The starting design is a 71-residue minibinder, modelled against a mostly helical surface of an antitoxin Xre/MbcA/ParS-like toxin-binding domain-containing protein.

Target sequence: MVTMETAVHSKAKAGAGLKAAVAILDKWGTTGEQGAAILRVSRSTYARAKRRDPDWEVSLDTDQLTRISLVLNIHSALRVIFDNPENLYGFMQMENHNDFFNGRTPLDVIAQGDIVSLYETFRRIDALRGARW

Starting binder sequence: SLKYLTKEEIRAAYMSMSDEDFEEMLNAIKASEGKSEEERKAILAEFKAKFPDAPNFVYVLVEILGEDPEQ

Modelled complex:
């Protein structure tokens, strides 16, 4: 059973997550239109997330929370792989000739807006973390 | 089929953060306000040491939300 206090913190956790995901997408060079499509939020919600406090409350559905989580996890994987910010944030804009990306940038792939593209991008980047030698 | 986390498992990890961990995350973010990059990295390192079992996305929240707001 979920308490009233737990329900309030769930919306605040969603708000913090959305704010961080928007900040990460901006650092990857995503336009507001692309970022909103990636997270399946309105463009006004995307813009508000930039300006709200980290504890702002928002109601998001399961798909939106999953998309946010995937963006956060991509960043976490890239942080393990790369030490400097140029590579950390720039990787998503570099052409990638892996069979999955096929010469596209990872950002171009996730900007398609479908969950499969976002999830598979995460899987491929996370695999690079595991393949370090 | 490939072995990977389901969408349910990813969401569950995100929503499983304890109220205490969330409050401490907010405290770390607040402590990072107006600090240099070096100071913010030290705050994050201290948070990681205090909460070594926190989900990785929590550390991402502290890192990203603890930076100065830039347009």
């Amino acid at each position: 059973m979920v308490t009233m206090e737990t329900a309030v913190h769930s919306k605040a956790k969603a708000g913090a997550g959305l704010k961080a995901a928007v900040a990460i997408l901006d650092k990857w060079g995503t336009t507001g239109e692309q970022g909103a499509a990636i997270l399946r939020v309105s463009r006004s919600t995307y813009a508000r997330a930039k300006r709200r406090d980290p504890d702002w409350e928002v109601s998001l559905d399961t798909d939106q929370l999953t998309r946010i989580s995937l963006v956060l996890n991509i960043h976490s994987a890239l942080r393990v792989i790369f030490d400097n910010p140029e590579n950390l944030y720039g990787f998503m804009q570099m052409e990638n000739h892996n069979d999955f990306f096929n010469g596209r940038t990872p950002l171009d792939v996730i900007a398609q807006g479908d969950i499969v593209s976002l999830y598979e991008t995460f899987r491929r980047i996370d695999a690079l973390r595991g393949a370090r030698w | 089929s490939l072995k990977y986390l389901t969408k349910e498992e990813i969401r569950a990890a995100y929503m499983s953060m304890s109220d205490e961990d969330f409050e401490e995350m907010l405290n770390a973010i607040k402590a990072s306000e107006g600090k240099s990059e070096e100071e913010r990295k030290a705050i994050l390192a201290e948070f990681k040491a205090k909460f070594p079992d926190a989900p990785n996305f929590v550390y991402v929240l502290v890192e990203i939300l603890g930076e100065d707001p830039e347009q």

The binder's helix 1 lies against target Lys13, Leu65 and Ser69, while helix 2 reaches target His9 and the loop at Pro54 and Asp55. Helix 4 lays nonpolar side chains across target Ala16, Ala20, Ile24 and Leu72, with salt bridges alongside.

Every structure and effect here is computed from a model of the interface, not measured. Substitutions are always in the binder. Each mutant is built on and compared with the reference, the best design so far, which is initially the starting design.

What's the verdict on p.Phe57Tyr + p.Leu65Tyr?

Prediction: Unfavourable, with weaker binding expected. Binder residue 57 touches target Leu72 either way. Binder Tyr65 hydrogen-bonds to target Lys19 and Arg52 but gives up leucine's packing against target Ala16, Lys19 and Ala20. The new bonds may not repay that loss.

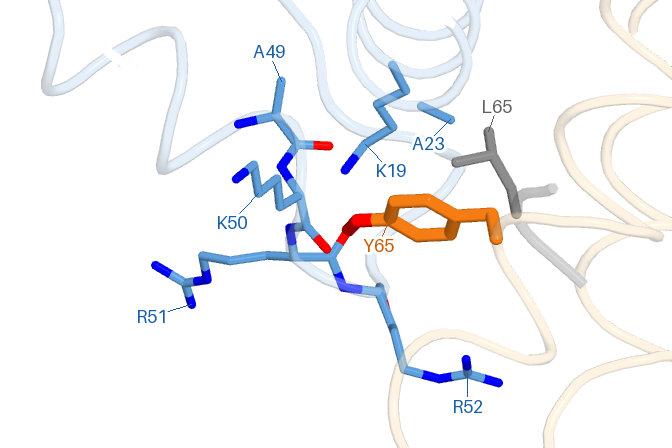
The site of p.Leu65Tyr, with the old binder overlaid on the new pose, shows the old side chain in gray, the new in orange and target residues, including Lys19 and Arg52, in blue. Here and below, any dashes link polar atoms that lie close in one sampled model; the description keeps to bonds found in a majority of the models.

Would you keep p.Glu23Arg + p.Ile64Tyr or drop it?

Prediction: Drop it; modelled binding suffers greatly. In the reference, binder Glu23 hydrogen-bonds to target His9, and binder Ile64 nestles among target Ala20, Ile24 and His75. The mutant cannot be placed reliably, so charge reversal and crowding are only possible causes.

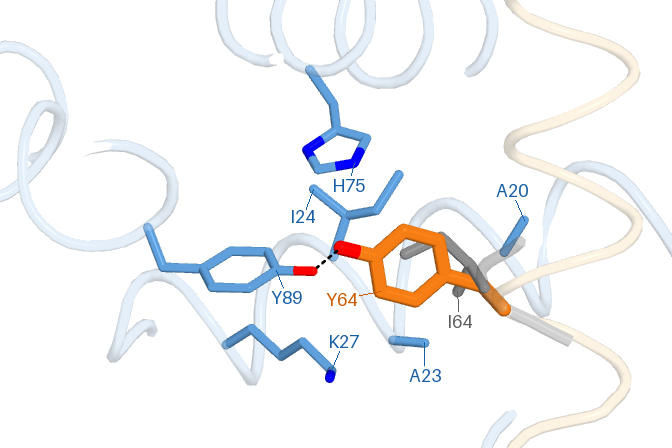
Here p.Ile64Tyr appears with target Ala20, Ile24 and His75.

Should p.Lys7Pro + p.Leu65Met be considered a gain-of-binding mutant?

Prediction: No, it is expected to lose binding. Binder residue 7 trades target Thr66 for Tyr119, and binder Met65 leaves the target's Ala16, Lys19 and Ala20 patch for Arg52. Binder Tyr14 also loses packing. Vacating the patch may be costly, though neither substitution is tested alone.

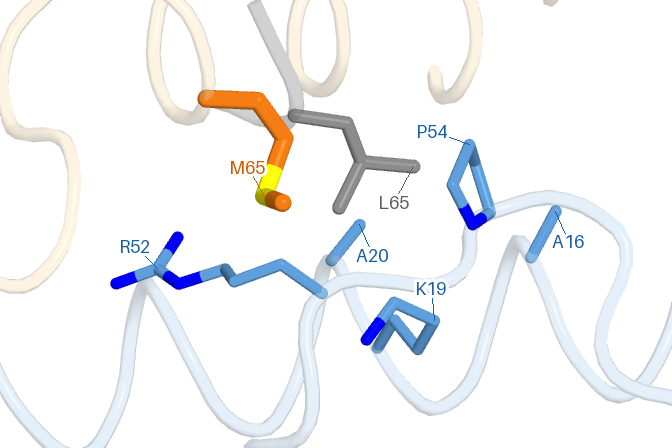
Target Ala16, Ala20 and Arg52 are drawn around p.Leu65Met.

Could you tell me whether p.Tyr4Trp + p.Leu65Met makes a weaker binder?

Prediction: Yes, weaker in the model. The reference rests Tyr4 on target Arg123 and its own Leu65 on the target's alanine patch. A larger ring and a more flexible chain may fit less well, but their placement is uncertain.

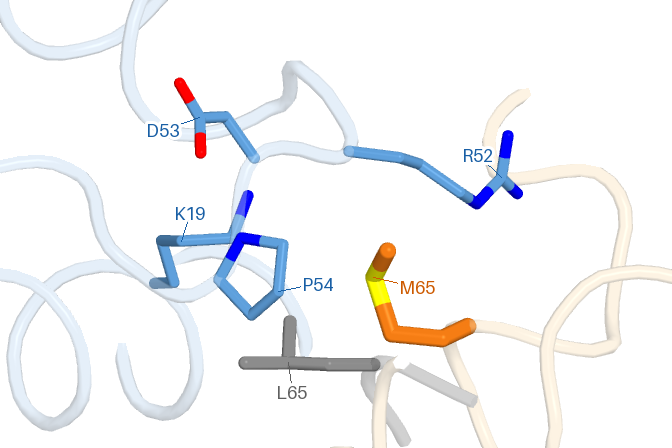
With the old binder overlaid on the new pose, p.Leu65Met appears beside target Lys19 and Arg52.

What's the verdict on p.Leu26Tyr + p.Leu61Tyr?

Prediction: Very unfavourable, with much weaker computed binding. Binder Leu26 normally meets target Pro54 and Asp55, and binder Leu61 meets target Ala16 and Leu72. No dependable pose emerges; bulky rings with polar tips may be hard to accommodate here.

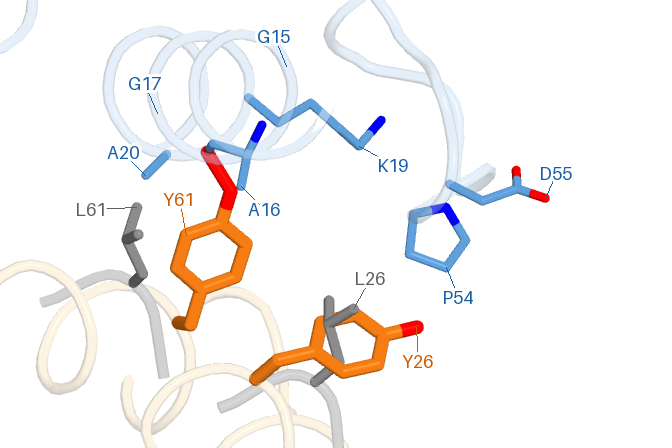
Both p.Leu26Tyr and p.Leu61Tyr are shown with target Ala16, Pro54 and Asp55.

Would you keep or drop p.Tyr14Leu + p.Ile64Glu?

Prediction: Drop it; predicted binding suffers. Leucine cannot make the hydrogen bonds that binder Tyr14 forms with the target backbone at Lys13, Ala14 and Gly17. Glutamate brings charge to a largely nonpolar site. Either could matter, and the new contacts are unresolved.

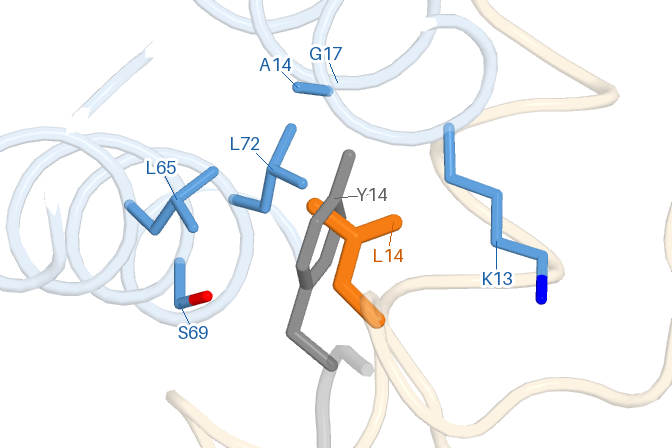
This view shows p.Tyr14Leu with target Lys13, Ala14 and Gly17.

Does p.Leu26Glu + p.Ile64Glu count as a gain of binding?

Prediction: No, modelled binding falls sharply. Acids replace the hydrophobic side chains facing target Pro54 and Ile24. Repulsion from target Asp55 and the cost of stripping water from a charge are plausible reasons, without a reliable structure to confirm them.

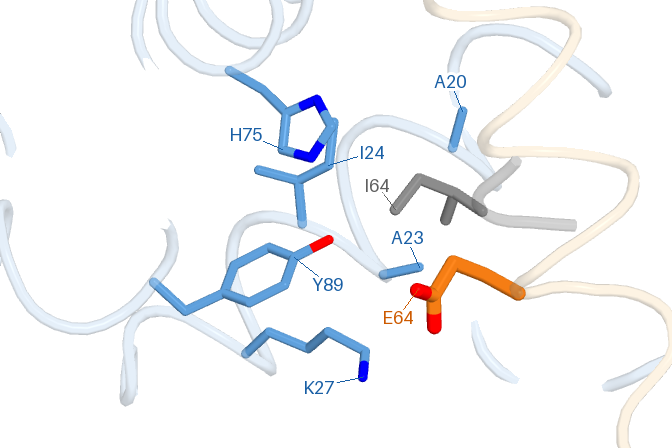
Target Ala20, Ile24 and His75 frame p.Ile64Glu.

Might p.Lys7Glu + p.Leu65Arg make this a weaker binder?

Prediction: Yes, it is computed to be weaker. Binder Lys7, which touches target Thr66, becomes acidic, and binder Leu65 becomes basic. The pose is uncertain, but arginine seems a poor match for the target's alanines and positively charged Lys19.

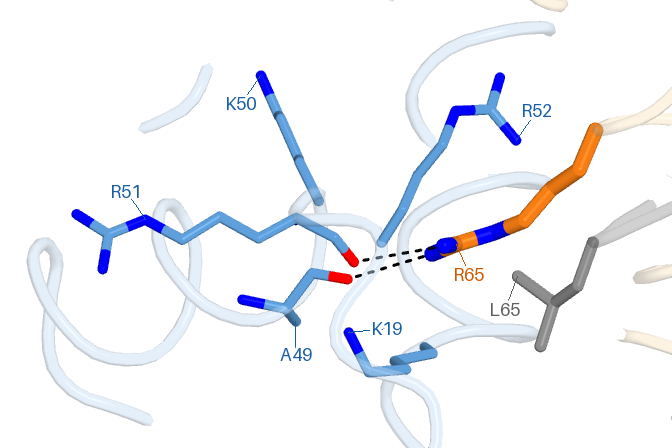
Here p.Leu65Arg is drawn with target Lys19 and Arg52, the old binder overlaid on the new pose.

What's the verdict on p.Arg11Thr + p.Glu63Tyr?

Prediction: Unfavourable; expected binding weakens. In the reference, binder Arg11 touches target Thr62, while binder Glu63 hydrogen-bonds to target His75 and pairs with target Arg79. Tyrosine cannot preserve that salt bridge, a possible cause, although the mutant's contacts are unknown.

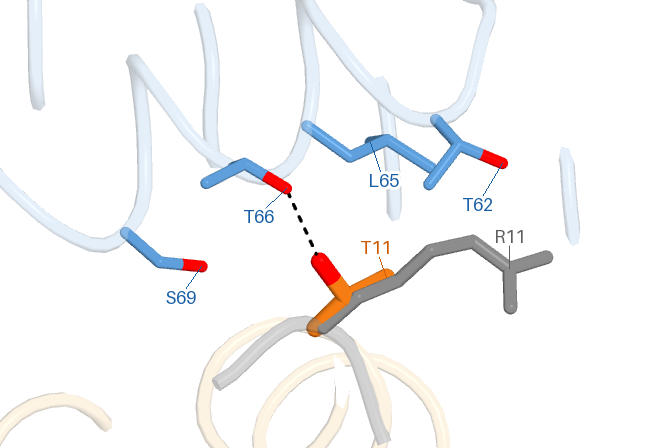
Target Thr62, Leu65 and Thr66 accompany p.Arg11Thr.

Is p.Lys7Gln + p.Glu67Trp one to keep or drop?

Prediction: Drop it; computed binding suffers badly. Glutamine alters the side chain facing target Thr66, and tryptophan removes the charge that pairs with target Lys27. Losing that pair may contribute, but the model offers no trustworthy arrangement.

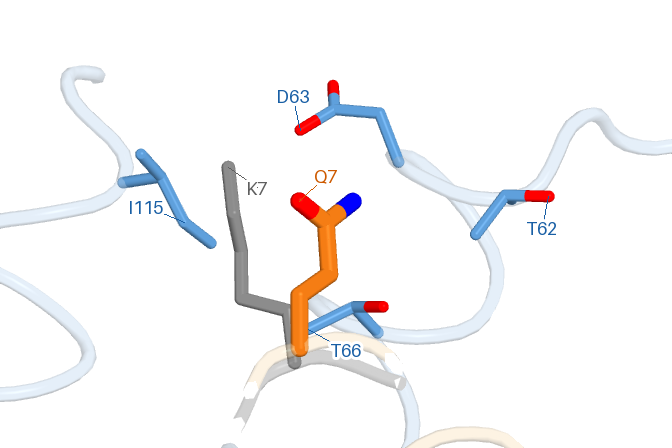
This view shows p.Lys7Gln with target Thr62, Asp63 and Thr66.

Should p.Arg11His + p.Phe57Ile be considered a gain-of-binding mutant?

Prediction: Yes, a large gain is predicted, and this becomes the reference. Binder residue 11 moves from target Thr62 to Leu65. Binder Ile57 retains target Leu72 and adds Asn73. Elsewhere, binder Ile10 gains a backbone hydrogen bond to target Ser69 and binder Met15 gains packing, while binder Leu5 and Tyr14 lose some hydrogen bonding. Smaller side chains may let the helices settle closer, but the credit belongs to the pair.

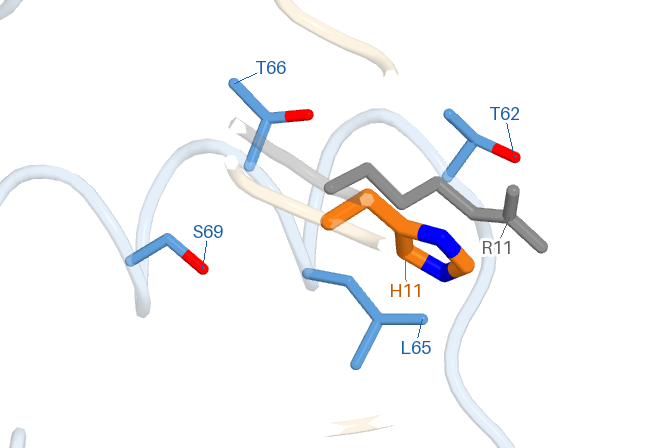
Target Thr62, Leu65 and Ser69 are drawn around p.Arg11His.

Can you tell me if p.Glu67Arg + p.Gln71Val weakens the binder?

Prediction: Yes, modelled binding is weaker. Binder residue 67 loses its salt bridge to target Lys27 and puts a positive charge near target Arg79, which probably repels it. Binder residue 71 loses only a glancing contact with target Arg51 and Asp53.

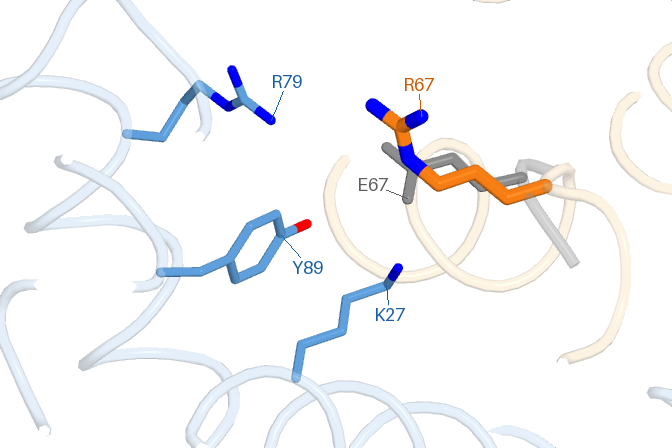
Here p.Glu67Arg appears with target Lys27, Arg79 and Tyr89.

What's the verdict on p.Met17Glu + p.Ile64Tyr?

Prediction: Strongly unfavourable, with far weaker binding expected. Binder Met17 bonds to target Lys13 through its backbone, which glutamate could also do. Suspicion therefore leans toward tyrosine crowding the target's Ala20, Ile24 and His75 site, though the complex is too uncertain to tell.

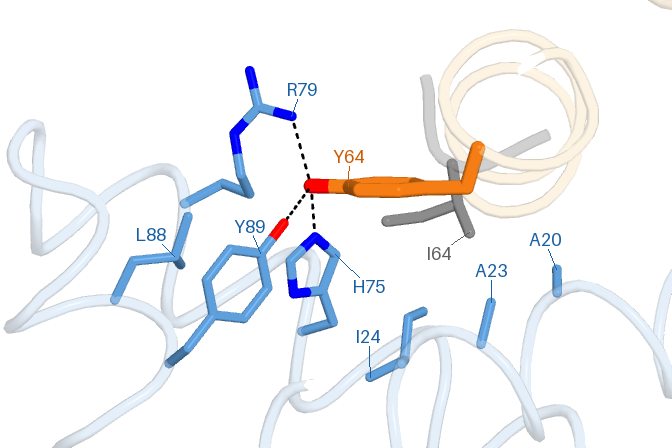
Target Ile24, His75 and Tyr89 frame p.Ile64Tyr.

Would you keep p.Val60Gly + p.Gln71Asp or drop it?

Prediction: Drop it; predicted binding suffers. Binder Val60 covers target Leu72, His75 and Ser76, whereas glycine only grazes target His75 and Arg79. Binder Glu63 loses its hydrogen bond to target His75, and binder Asp71 finds no lasting partner. Lost packing and a more flexible helix could explain the decline.

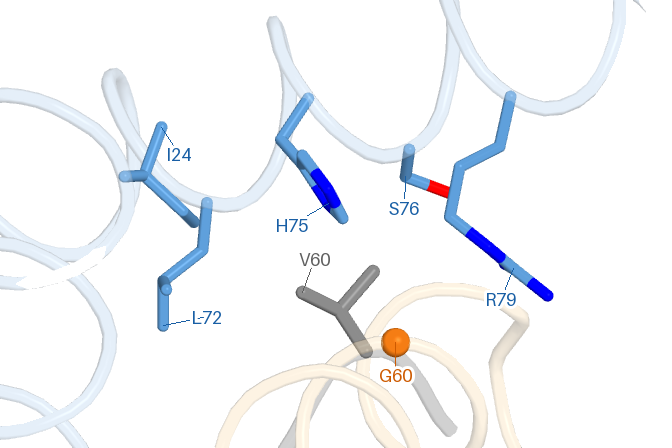
This view shows p.Val60Gly with target Leu72, His75 and Ser76.

Is p.Leu26Met + p.Val60Leu a gain-of-binding mutant?

Prediction: No, it loses binding in the model. Both positions retain their partners, and binder Leu60 also reaches target Arg79. However, binder Ile57 parts from target Asn73, and binder Glu63 loses its hydrogen bond to target His75. The extra bulk may nudge helix 4 out of place.

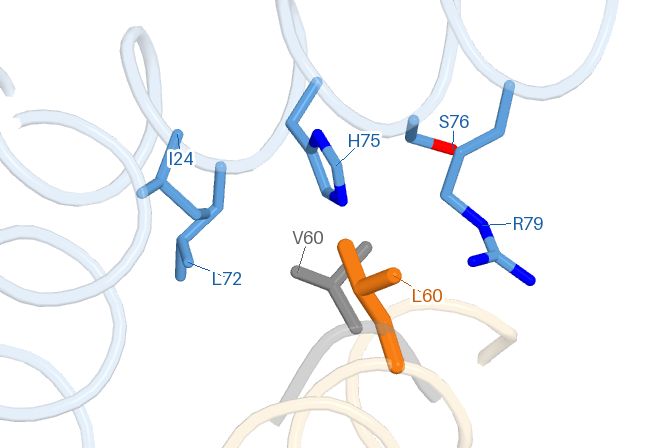
Target Leu72, His75 and Arg79 accompany p.Val60Leu.

I wonder, does p.Ile10Gln + p.His11Leu make a weaker binder?

Prediction: Not weaker; it is predicted to be stronger, and becomes the reference. Binder Gln10 exchanges isoleucine's contacts at target Ser69 and Leu70 for a hydrogen bond to target Asn73. Binder Leu11 keeps target Leu65 and adds Ser69. As the binder shifts, its Tyr14 and Met15 gain hydrogen bonds to target Lys13, while its Asp19 loses a salt bridge there. Matching amide with amide and leucine with leucine may outweigh the losses.

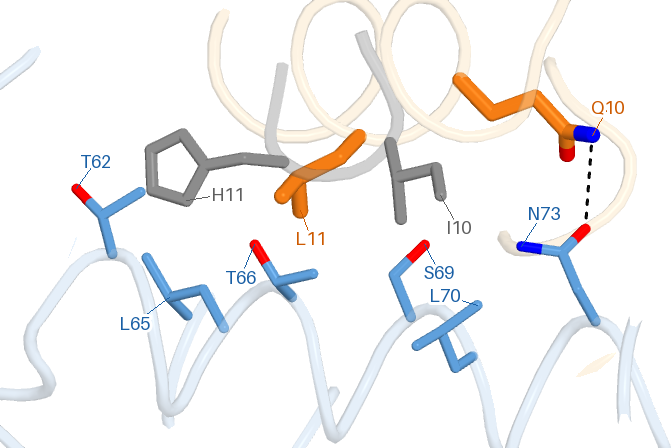
Both p.Ile10Gln and p.His11Leu are shown with target Leu65, Ser69 and Asn73.

What's the verdict on p.Met17Tyr + p.Pro69Glu?

Prediction: Unfavourable, with a large computed loss of binding. Binder residue 17 keeps its backbone bond to target Lys13, but binder Glu69 loses proline's contact with target Arg52. The binder repositions, separating its Gln10 from target Asn73 and its Val60 from target Leu72 and Ser76. The local contacts do not explain this movement.

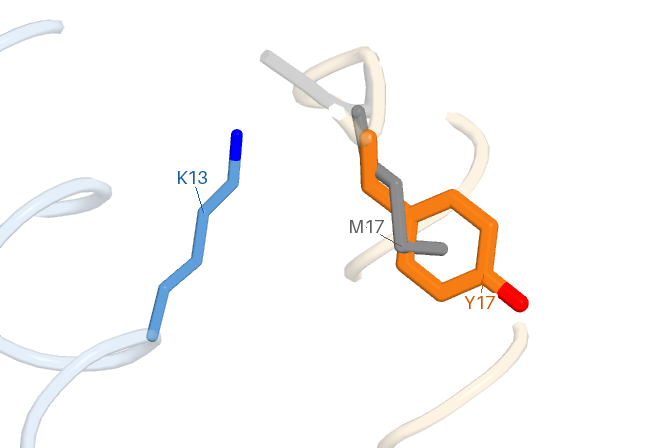
Here p.Met17Tyr appears with target Lys13.

Would you keep or drop p.Lys7Pro + p.Glu70Asn?

Prediction: Keep it as the reference; modelled binding improves. By now binder Lys7 lies against target Leu70, Tyr119 and Phe122. Proline retains target Leu70 and Phe122, adds Asn73, and makes a backbone hydrogen bond to target Ser69. Binder residue 70 has no stable partner before or after, so proline is the likelier contributor. Its earlier loss alongside p.Leu65Met suggests that the accompanying substitution or the pose matters.

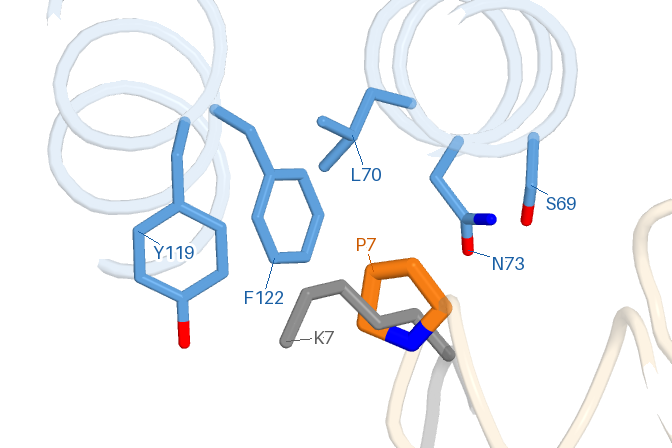
Target Ser69, Leu70, Asn73 and Phe122 are drawn around p.Lys7Pro.

The best design overall carries p.Lys7Pro + p.Ile10Gln + p.Arg11Leu + p.Phe57Ile + p.Glu70Asn. Its interface is confidently modelled, and its predicted binding is far better than the starting design's.

Final binder sequence: SLKYLTPEEQLAAYMSMSDEDFEEMLNAIKASEGKSEEERKAILAEFKAKFPDAPNIVYVLVEILGEDPNQ

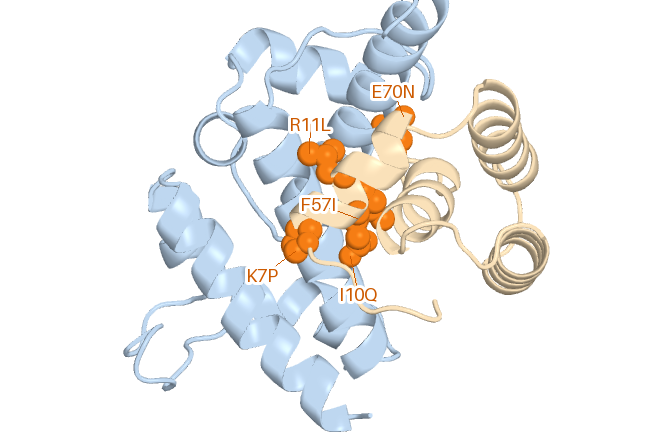
The whole final complex shows the target in pale blue and the binder in pale orange, with side chains that differ from the start as orange spheres.

For this target, the predictions favour a closely fitted aliphatic face on binder helix 4: Ile57, Val60 and Leu61 around target Leu72, binder Ile64 against target Ile24, and binder Leu65 over target Ala16 and Ala20. Acids at binder positions 63 and 67 complement target Arg79 and Lys27, and binder Leu26 covers the target's Pro54 loop.

On binder helix 1, they favour compact Pro7, a hydrogen-bonding Gln10 and a nonpolar Leu11, with binder Tyr14, Met15 and Met17 holding target Lys13.

They disfavour tyrosine or charge at binder positions 26, 64 and 65, methionine at 65, shrinking or enlarging Val60, and removing either acid. Because the substitutions come in pairs, each single-position preference remains an inference.